# Mutating an antibody Fv against a bacterial MIP18 family-like protein

The starting design is an antibody Fv that sits mostly on loops of a bacterial MIP18 family-like domain-containing protein, using both its heavy chain (HC) and light chain (LC).

Target: MSETLEMKPASEEELREALYDVVDPELGIDVVNLGLIYGIHIDDSNVATIDMTLTSAACPLTDVIEDQAKSATDGLVSELRINWVWMPPWGPDKITDDGREQLRALGFNV

Starting design: VH: EVQLLESGGGLVQPGGSLRLSCAASGFTFSNFAMSWVRQAPGKGLEWVSAISKDGSSTYYADSVKGRFTISRDNSKNTLYLQMNSLRAEDTAVYYCAKDFLGIPAWDFWGQGTLVTVSS VL: DIQMTQSPSSLSASVGDRVTITCRASQSVNAFLNWYQQKPGKAPKLLIYAAISLQSGVPSRFSGSGSGTDFTLTISSLQPEDFATYYCQQYNTYPFTFGQGTKVEIK

Modelled complex:
């Protein structure tokens, strides 16, 4: 179905916009503003692979975030995959200005 | 100013119980995972236990699993450690420690409370 | 459990010396490694998180390097206030574990 000319492949921009709906439950803001997305890849079959990190690999939240991401991109791609990456290590310098404002409103000192 | 104040330490016999408290102030306690870290006199640091920000997940070092229970009361800004079946090797200063922005890197620690387990 | 082995266990150095402390993990911890400084009678202080990232307020003479299993804390020019015990700690996998510590003493 995704390989037919009846369905247009998703763009990286469309996927990034959808990922604003995916929330890191530890910090309470979206993965885009946290700077957790290291890459977005879309193949010829409209399968999206998101290179994504977390603030810590020990956290058992990968399933939660994968479920949110699949839900947020439903209807845009034939399949969503998360490639969990830990290098380069995430740090607070990756948080956007909007992300910092949201975290401050939640009581984080950023 | 972030402050973490441990209390409840003392002298206890082997097999006894003790409950430690950690009063938190100067930050939004309910937004942060917390840990207990201990240090036996003259020895290194040992992570003991951690609890998620809402209390839904708890984690323990093998040495204390089944004997210690971590808990928190976010309405009171307080972290707890219930220690049962205490052993001599549990003798240590117990620190309460706060996660740094979703990373199990502890940017603030209390001053510690001493637990001595001795006959 | 991931065992963290620090080297050396202790060292003596003079003010101005370059000091290097190593930390070896029994299996990969990626970059999920912290360094702490502890002075006698005090709680530990976070220096480095994520192997290389300097915590706010920590002097730039401290640096971290490494990934996987081999990590290094470097003090480029030792100062009087740097005489302390240093610990590495991994946060890749529960249970979180510390190295045994490295005591840095004044010569």
């Amino acid at each position: 179905m995704s390989e037919t000319l009846e369905m247009k492949p998703a763009s990286e921009e469309e996927l990034r916009e959808a990922l604003y709906d995916v929330v890191d439950p530890e910090l309470g803001i979206d993965v885009v503003n946290l700077g957790l997305i290291y890459g977005i890849h879309i193949d010829d079959s409209n399968v999206a692979t998101i290179d994504m990190t977390l603030t810590s690999a020990a956290c058992p939240l990968t399933d939660v975030i994968e479920d949110q991401a699949k839900s947020a991109t439903d209807g845009l791609v034939s399949e969503l995959r998360i490639n969990w990456v830990w290098m380069p290590p995430w740090g607070p310098d990756k948080i956007t200005d909007d992300g910092r404002e949201q975290l401050r409103a939640l009581g984080f000192n950023v | 100013e972030v402050q973490l104040l441990e209390s409840g330490g003392g002298l206890v016999q082997p097999g006894g119980s003790l409950r430690l408290s950690c009063a938190a102030s100067g930050f939004t306690f309910s937004n942060f995972a917390m840990s207990w870290v201990r240090q036996a006199p003259g020895k290194g640091l040992e992570w003991v236990s951690a609890i998620s920000k809402d209390g839904s997940s708890t984690y323990y070092a093998d040495s204390v699993k089944g004997r210690f229970t971590i808990s928190r009361d976010n309405s009171k800004n307080t972290l707890y450690l219930q220690m049962n079946s205490l052993r001599a090797e549990d003798t240590a200063v117990y620190y309460c420690a706060k996660d740094f922005l979703g990373i199990p890197a502890w940017d603030f620690w209390g001053q510690g409370t001493l637990v001595t387990v001795s006959s | 459990d991931i065992q963290m082995t620090q080297s050396p266990s202790s060292l003596s150095a003079s003010v101005g010396d370059r000091v290097t402390i190593t930390c070896r993990a029994s299996q990969s911890v990626n970059a999920f490694l912290n360094w702490y400084q502890q002075k006698p009678g005090k709680a530990p202080k976070l220096l480095i998180y994520a192997a290389i990232s300097l915590q706010s307020g920590v002097p730039s003479r401290f640096s971290g390097s490494g990934s996987g299993t081999d990590f290094t804390l470097t003090i480029s020019s030792l100062q009087p206030e740097d005489f302390a015990t240093y610990y590495c700690q991994q946060y890749n996998t529960y249970p979180f574990t510390f190295g045994q510590g490295t005591k840095v003493e004044i010569k």

CDR-H3 lies against target L27, T55, W90 and P92, CDR-H1 meets target L106 and F108, and CDR-H2 reaches target P25 and E26. The LC covers target A57, A58, W86, M87 and P89. Numbering runs sequentially along each chain rather than by an antibody scheme. All structures are modelled, and every effect on binding comes from a computed score, not a measurement.

## 1. HC I103->M

HC I103, in CDR-H3, rests against target T55 and W90. Methionine is predicted to strengthen binding, and this candidate becomes the incumbent, the design that further mutations build on. It touches the same residues, so the contacts don't explain the gain, though a flexible, unbranched chain may fit more easily.

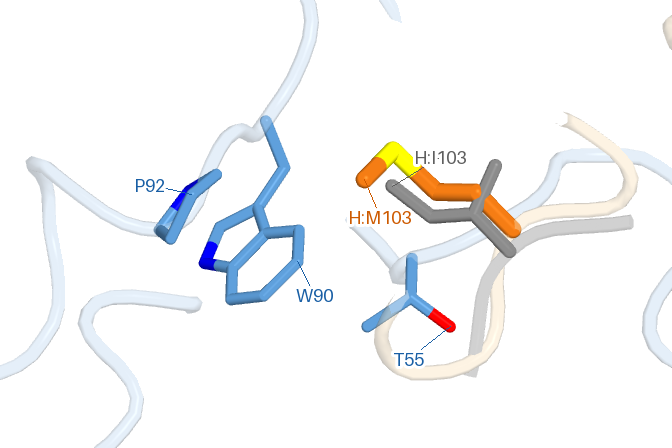
HC I103->M beside target T55, W90 and P92, with the old side chain gray, the new one orange and target residues blue. In every panel, a dashed line is a polar contact in that particular model; the discussion ignores those that don't recur across predictions.

## 2. HC N31->Y

In CDR-H1, HC N31 hydrogen-bonds to the backbone of target L106 and touches target F108. The candidate is predicted to bind worse and is dropped. Tyrosine leans on target L106 but loses both original interactions, suggesting that a short polar group suits this backbone better than a ring.

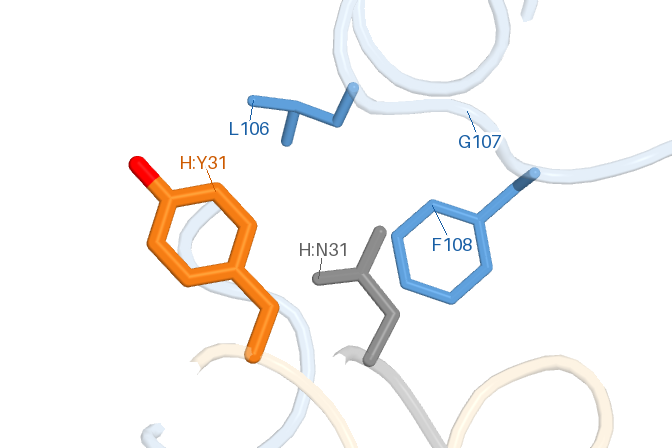
HC N31->Y with target L106, G107 and F108.

## 3. HC P104->A + LC Y91->L

HC P104 only grazes target S56, while LC Y91 brushes target T55, S56 and A58. The pair is far inferior by the score, so the incumbent stays. No reliable bound arrangement emerges. Either original residue might support the shape of the CDR3 loops, but their effects can't be separated.

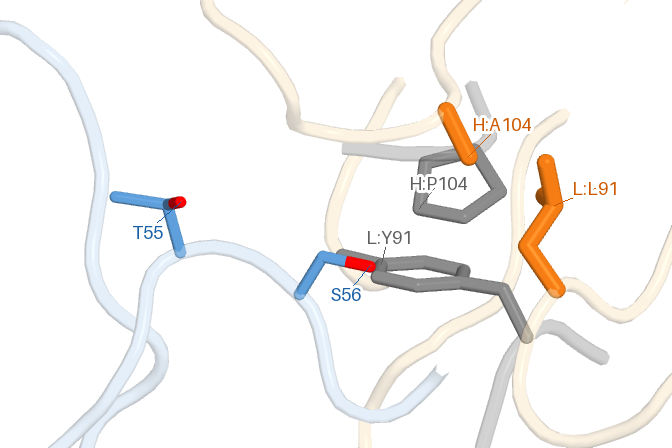
HC P104->A + LC Y91->L near target T55 and S56.

## 4. LC Y94->M

LC Y94, in CDR-L3, lies against target A58. Methionine is predicted to weaken binding and is not kept. It hardly reaches that alanine, which a broad, rigid ring probably covers better.

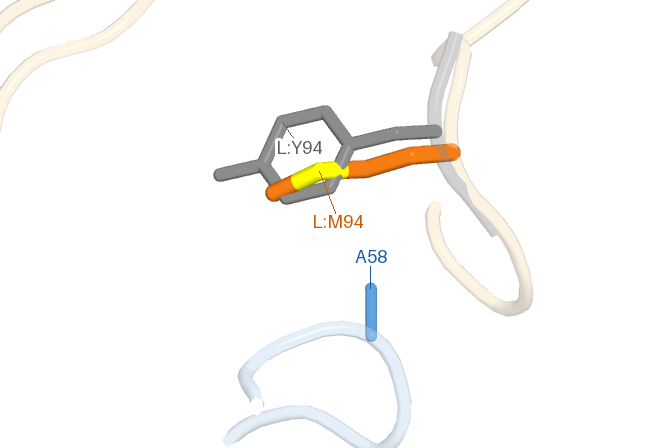
LC Y94->M next to target A58.

## 5. HC L101->T

HC L101 nestles among target W90, P92, F108 and V110. With threonine, the candidate is predicted to bind far worse and is discarded. The Fv can no longer be placed with confidence. Threonine is likely too short and polar for this hydrophobic cluster.

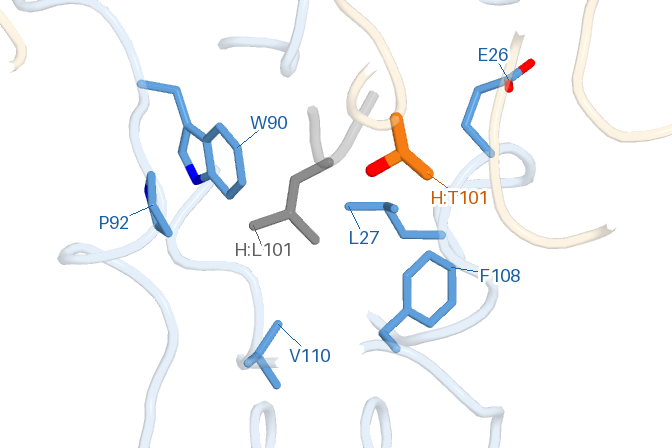
HC L101->T laid onto the earlier design's pose, with target L27, W90, P92, F108 and V110.

## 6. HC G102->A + LC N30->Y

HC G102 hydrogen-bonds through its backbone to target T55, and LC N30, in CDR-L1, touches target W86. Together the mutations are predicted to strengthen binding greatly, and both enter the incumbent.

HC A102 keeps the hydrogen bond and adds packing against target E26, L27 and T55, while LC Y30 spans target W86 and M87. Nearby, HC L101 trades target V110 for L27, and LC A50 leaves target P89. The methyl plausibly fills a small gap while the ring covers more nonpolar surface, but neither can take sole credit.

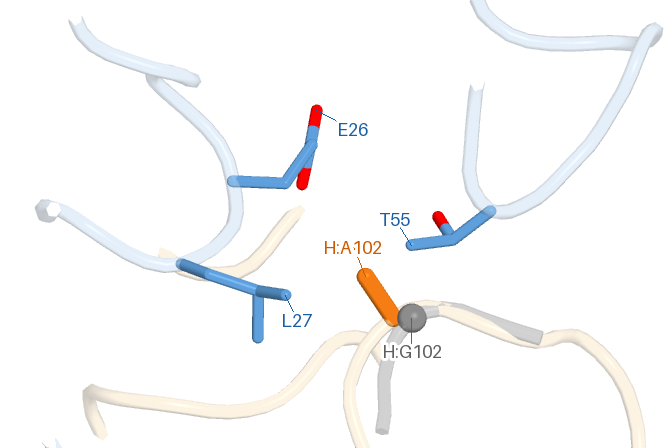
HC G102->A among target E26, L27 and T55.

## 7. HC A102->V + LC Y30->M

HC A102 sits against target E26, L27 and T55, and LC Y30 against target W86 and M87. This candidate is far inferior by the score, leaving the incumbent in place. There is no dependable pose to inspect. Branched valine may crowd its site, and losing the ring may add to the cost.

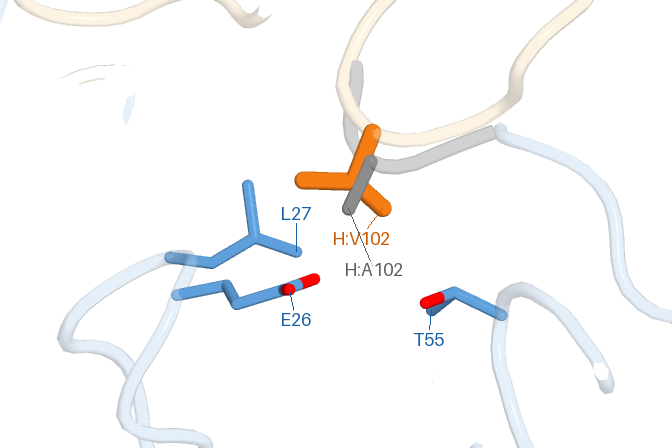
HC A102->V with target E26, L27 and T55.

## 8. LC A31->V

LC A31, in CDR-L1, contacts target M87 and P89. Valine is predicted to weaken binding sharply and is rejected. It retains both partners, but LC Y30 loses target M87, and HC A102 loses its hydrogen bond and packing with target T55. The extra bulk seems to shift how the Fv sits.

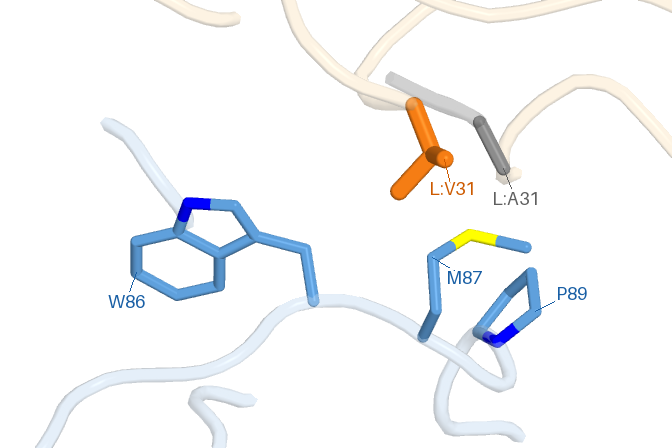
LC A31->V beside target W86, M87 and P89.

## 9. LC Y49->M

The framework residue LC Y49 rests on target P92. The methionine candidate is predicted to bind worse, so tyrosine stays. Methionine still reaches the proline, but HC L101 slips from target P92 toward V110, and HC A102 stops packing against target T55. The ring may help brace CDR-H3.

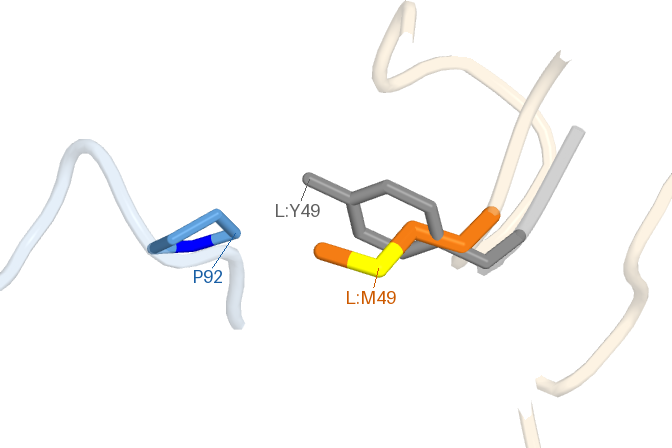
LC Y49->M next to target P92.

## 10. HC L101->Q

In the incumbent, HC L101 touches target L27, W90 and P92. Glutamine is far inferior by the score and is set aside. The modelled complex is too uncertain to give contacts. Glutamine has the reach that threonine lacks, which points to polarity as a shared problem.

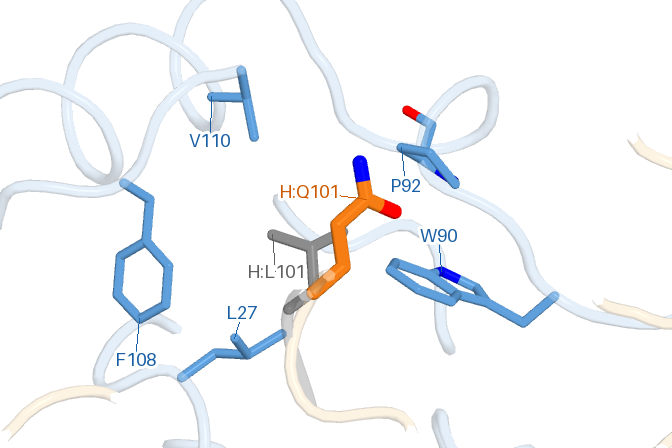
HC L101->Q overlaid on the earlier design's pose, with target L27, W90, P92, F108 and V110.

## 11. HC A102->L

HC A102 fits against target E26, L27 and T55, with a backbone hydrogen bond to the threonine. Leucine is predicted to weaken binding greatly, and alanine is retained. Of those partners, only target L27 remains. HC K53 also loses its hydrogen bond to target P25, HC L101 loses target L27, and LC Y30 loses target M87. The space apparently accommodates little more than a methyl.

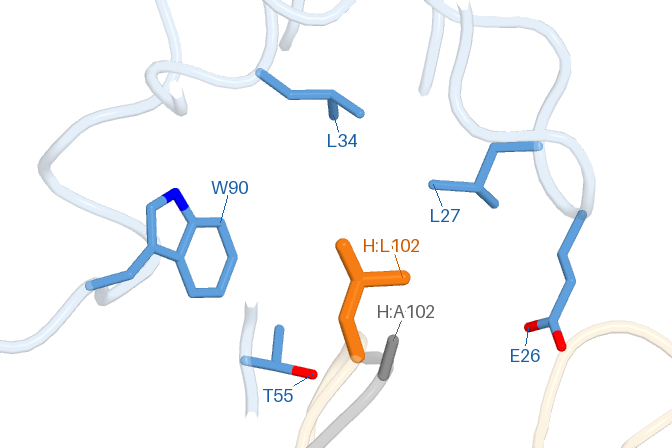
HC A102->L among target E26, L27, L34, T55 and W90.

## 12. LC Y30->D

LC Y30 covers target W86 and M87. With aspartate the design is predicted to bind worse, and the incumbent holds. Aspartate reaches only the tryptophan, and HC A102 loses its packing against target T55. A short, charged group is probably a poor match for these nonpolar side chains.

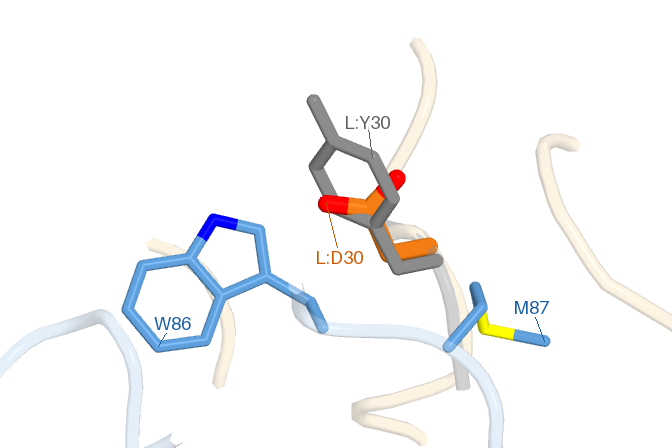
LC Y30->D beside target W86 and M87.

## 13. HC F100->H

HC F100, in CDR-H3, presses on target P92. Histidine is inferior by the score and is not carried forward. It only skims the proline, likely because a smaller, more polar ring offers less hydrophobic surface.

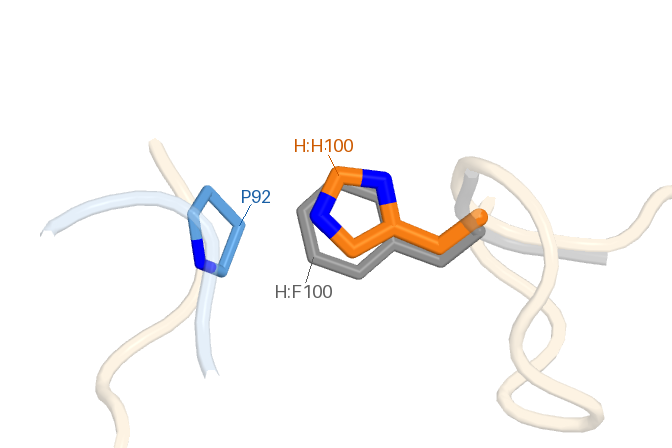
HC F100->H with target P92.

## 14. HC F32->I + HC L101->R

HC F32, in CDR-H1, contacts target F108, while HC L101 meets target L27, W90 and P92. The candidate is predicted to bind far worse and is dropped. No trustworthy placement is found. A charge in the hydrophobic cluster is the likely culprit, given the other polar replacements there, though the isoleucine may contribute.

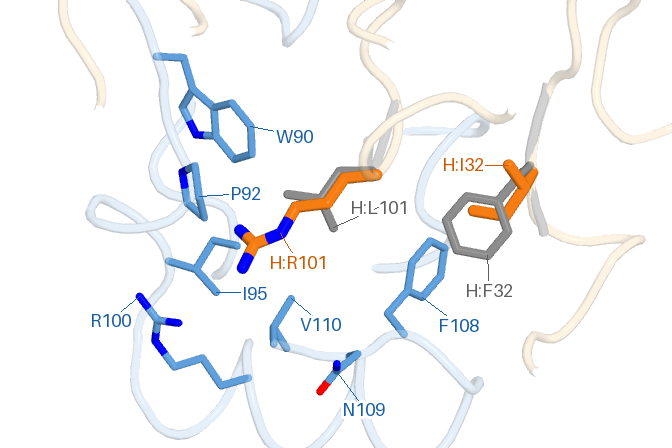
HC F32->I + HC L101->R laid onto the earlier design's pose, with target W90, P92, I95, R100, F108, N109 and V110.

## 15. LC S53->Y

LC S53, in CDR-L2, makes no consistent contact with the target. Tyrosine is predicted to strengthen binding and joins the incumbent. It lies along target P89, W90, G91 and D93 and hydrogen-bonds to the aspartate, although HC A102 gives up its packing against target T55. The longer side chain seems to bridge a gap that serine cannot.

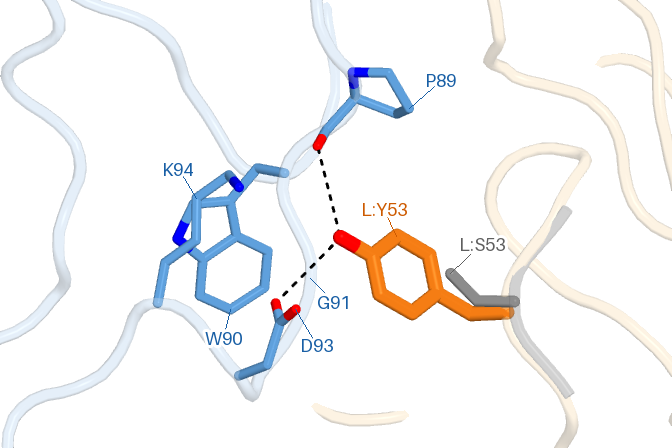
LC S53->Y alongside target P89, W90, G91, D93 and K94.

## The resulting design and what the target wants

The best design overall is candidate 15, carrying HC G102->A + HC I103->M + LC N30->Y + LC S53->Y. It is predicted to bind far better than the start, and its interface is modelled with confidence.

Final design: VH: EVQLLESGGGLVQPGGSLRLSCAASGFTFSNFAMSWVRQAPGKGLEWVSAISKDGSSTYYADSVKGRFTISRDNSKNTLYLQMNSLRAEDTAVYYCAKDFLAMPAWDFWGQGTLVTVSS VL: DIQMTQSPSSLSASVGDRVTITCRASQSVYAFLNWYQQKPGKAPKLLIYAAIYLQSGVPSRFSGSGSGTDFTLTISSLQPEDFATYYCQQYNTYPFTFGQGTKVEIK

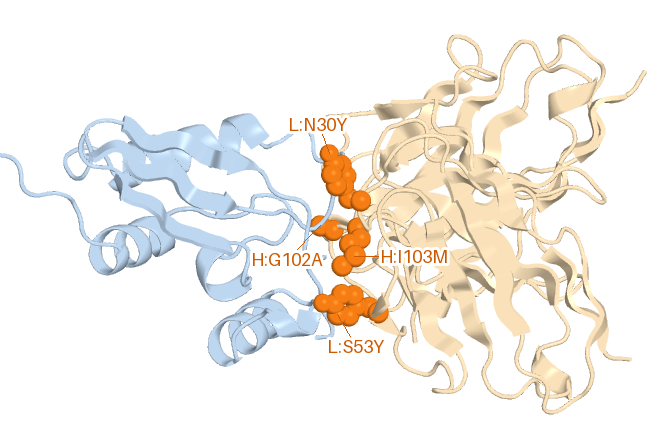
The whole final complex, with the target pale blue, the binder pale orange and side chains that differ from the start as orange spheres.

The predictions favor a hydrophobic, closely fitted CDR-H3. That means phenylalanine at HC 100 against target P92, leucine at HC 101 among target L27, W90, P92 and F108, a small alanine at HC 102 with its backbone bonded to target T55, and methionine at HC 103 against target T55 and W90.

Around that core, they favor tyrosines: LC 30 on target W86 and M87, LC 49 on target P92, LC 53 reaching target P89 and D93, and LC 94 on target A58. Polar side chains fit where they have partners, as with HC N31 and the untested HC K53, which both hydrogen-bond to target backbone.

They disfavor polar or charged residues at HC 101, side chains bulkier than alanine at HC 102 or LC 31, and replacing the contacting aromatics with smaller or more flexible groups. They also argue against changing HC P104 and LC Y91 together, however light those residues' contacts look.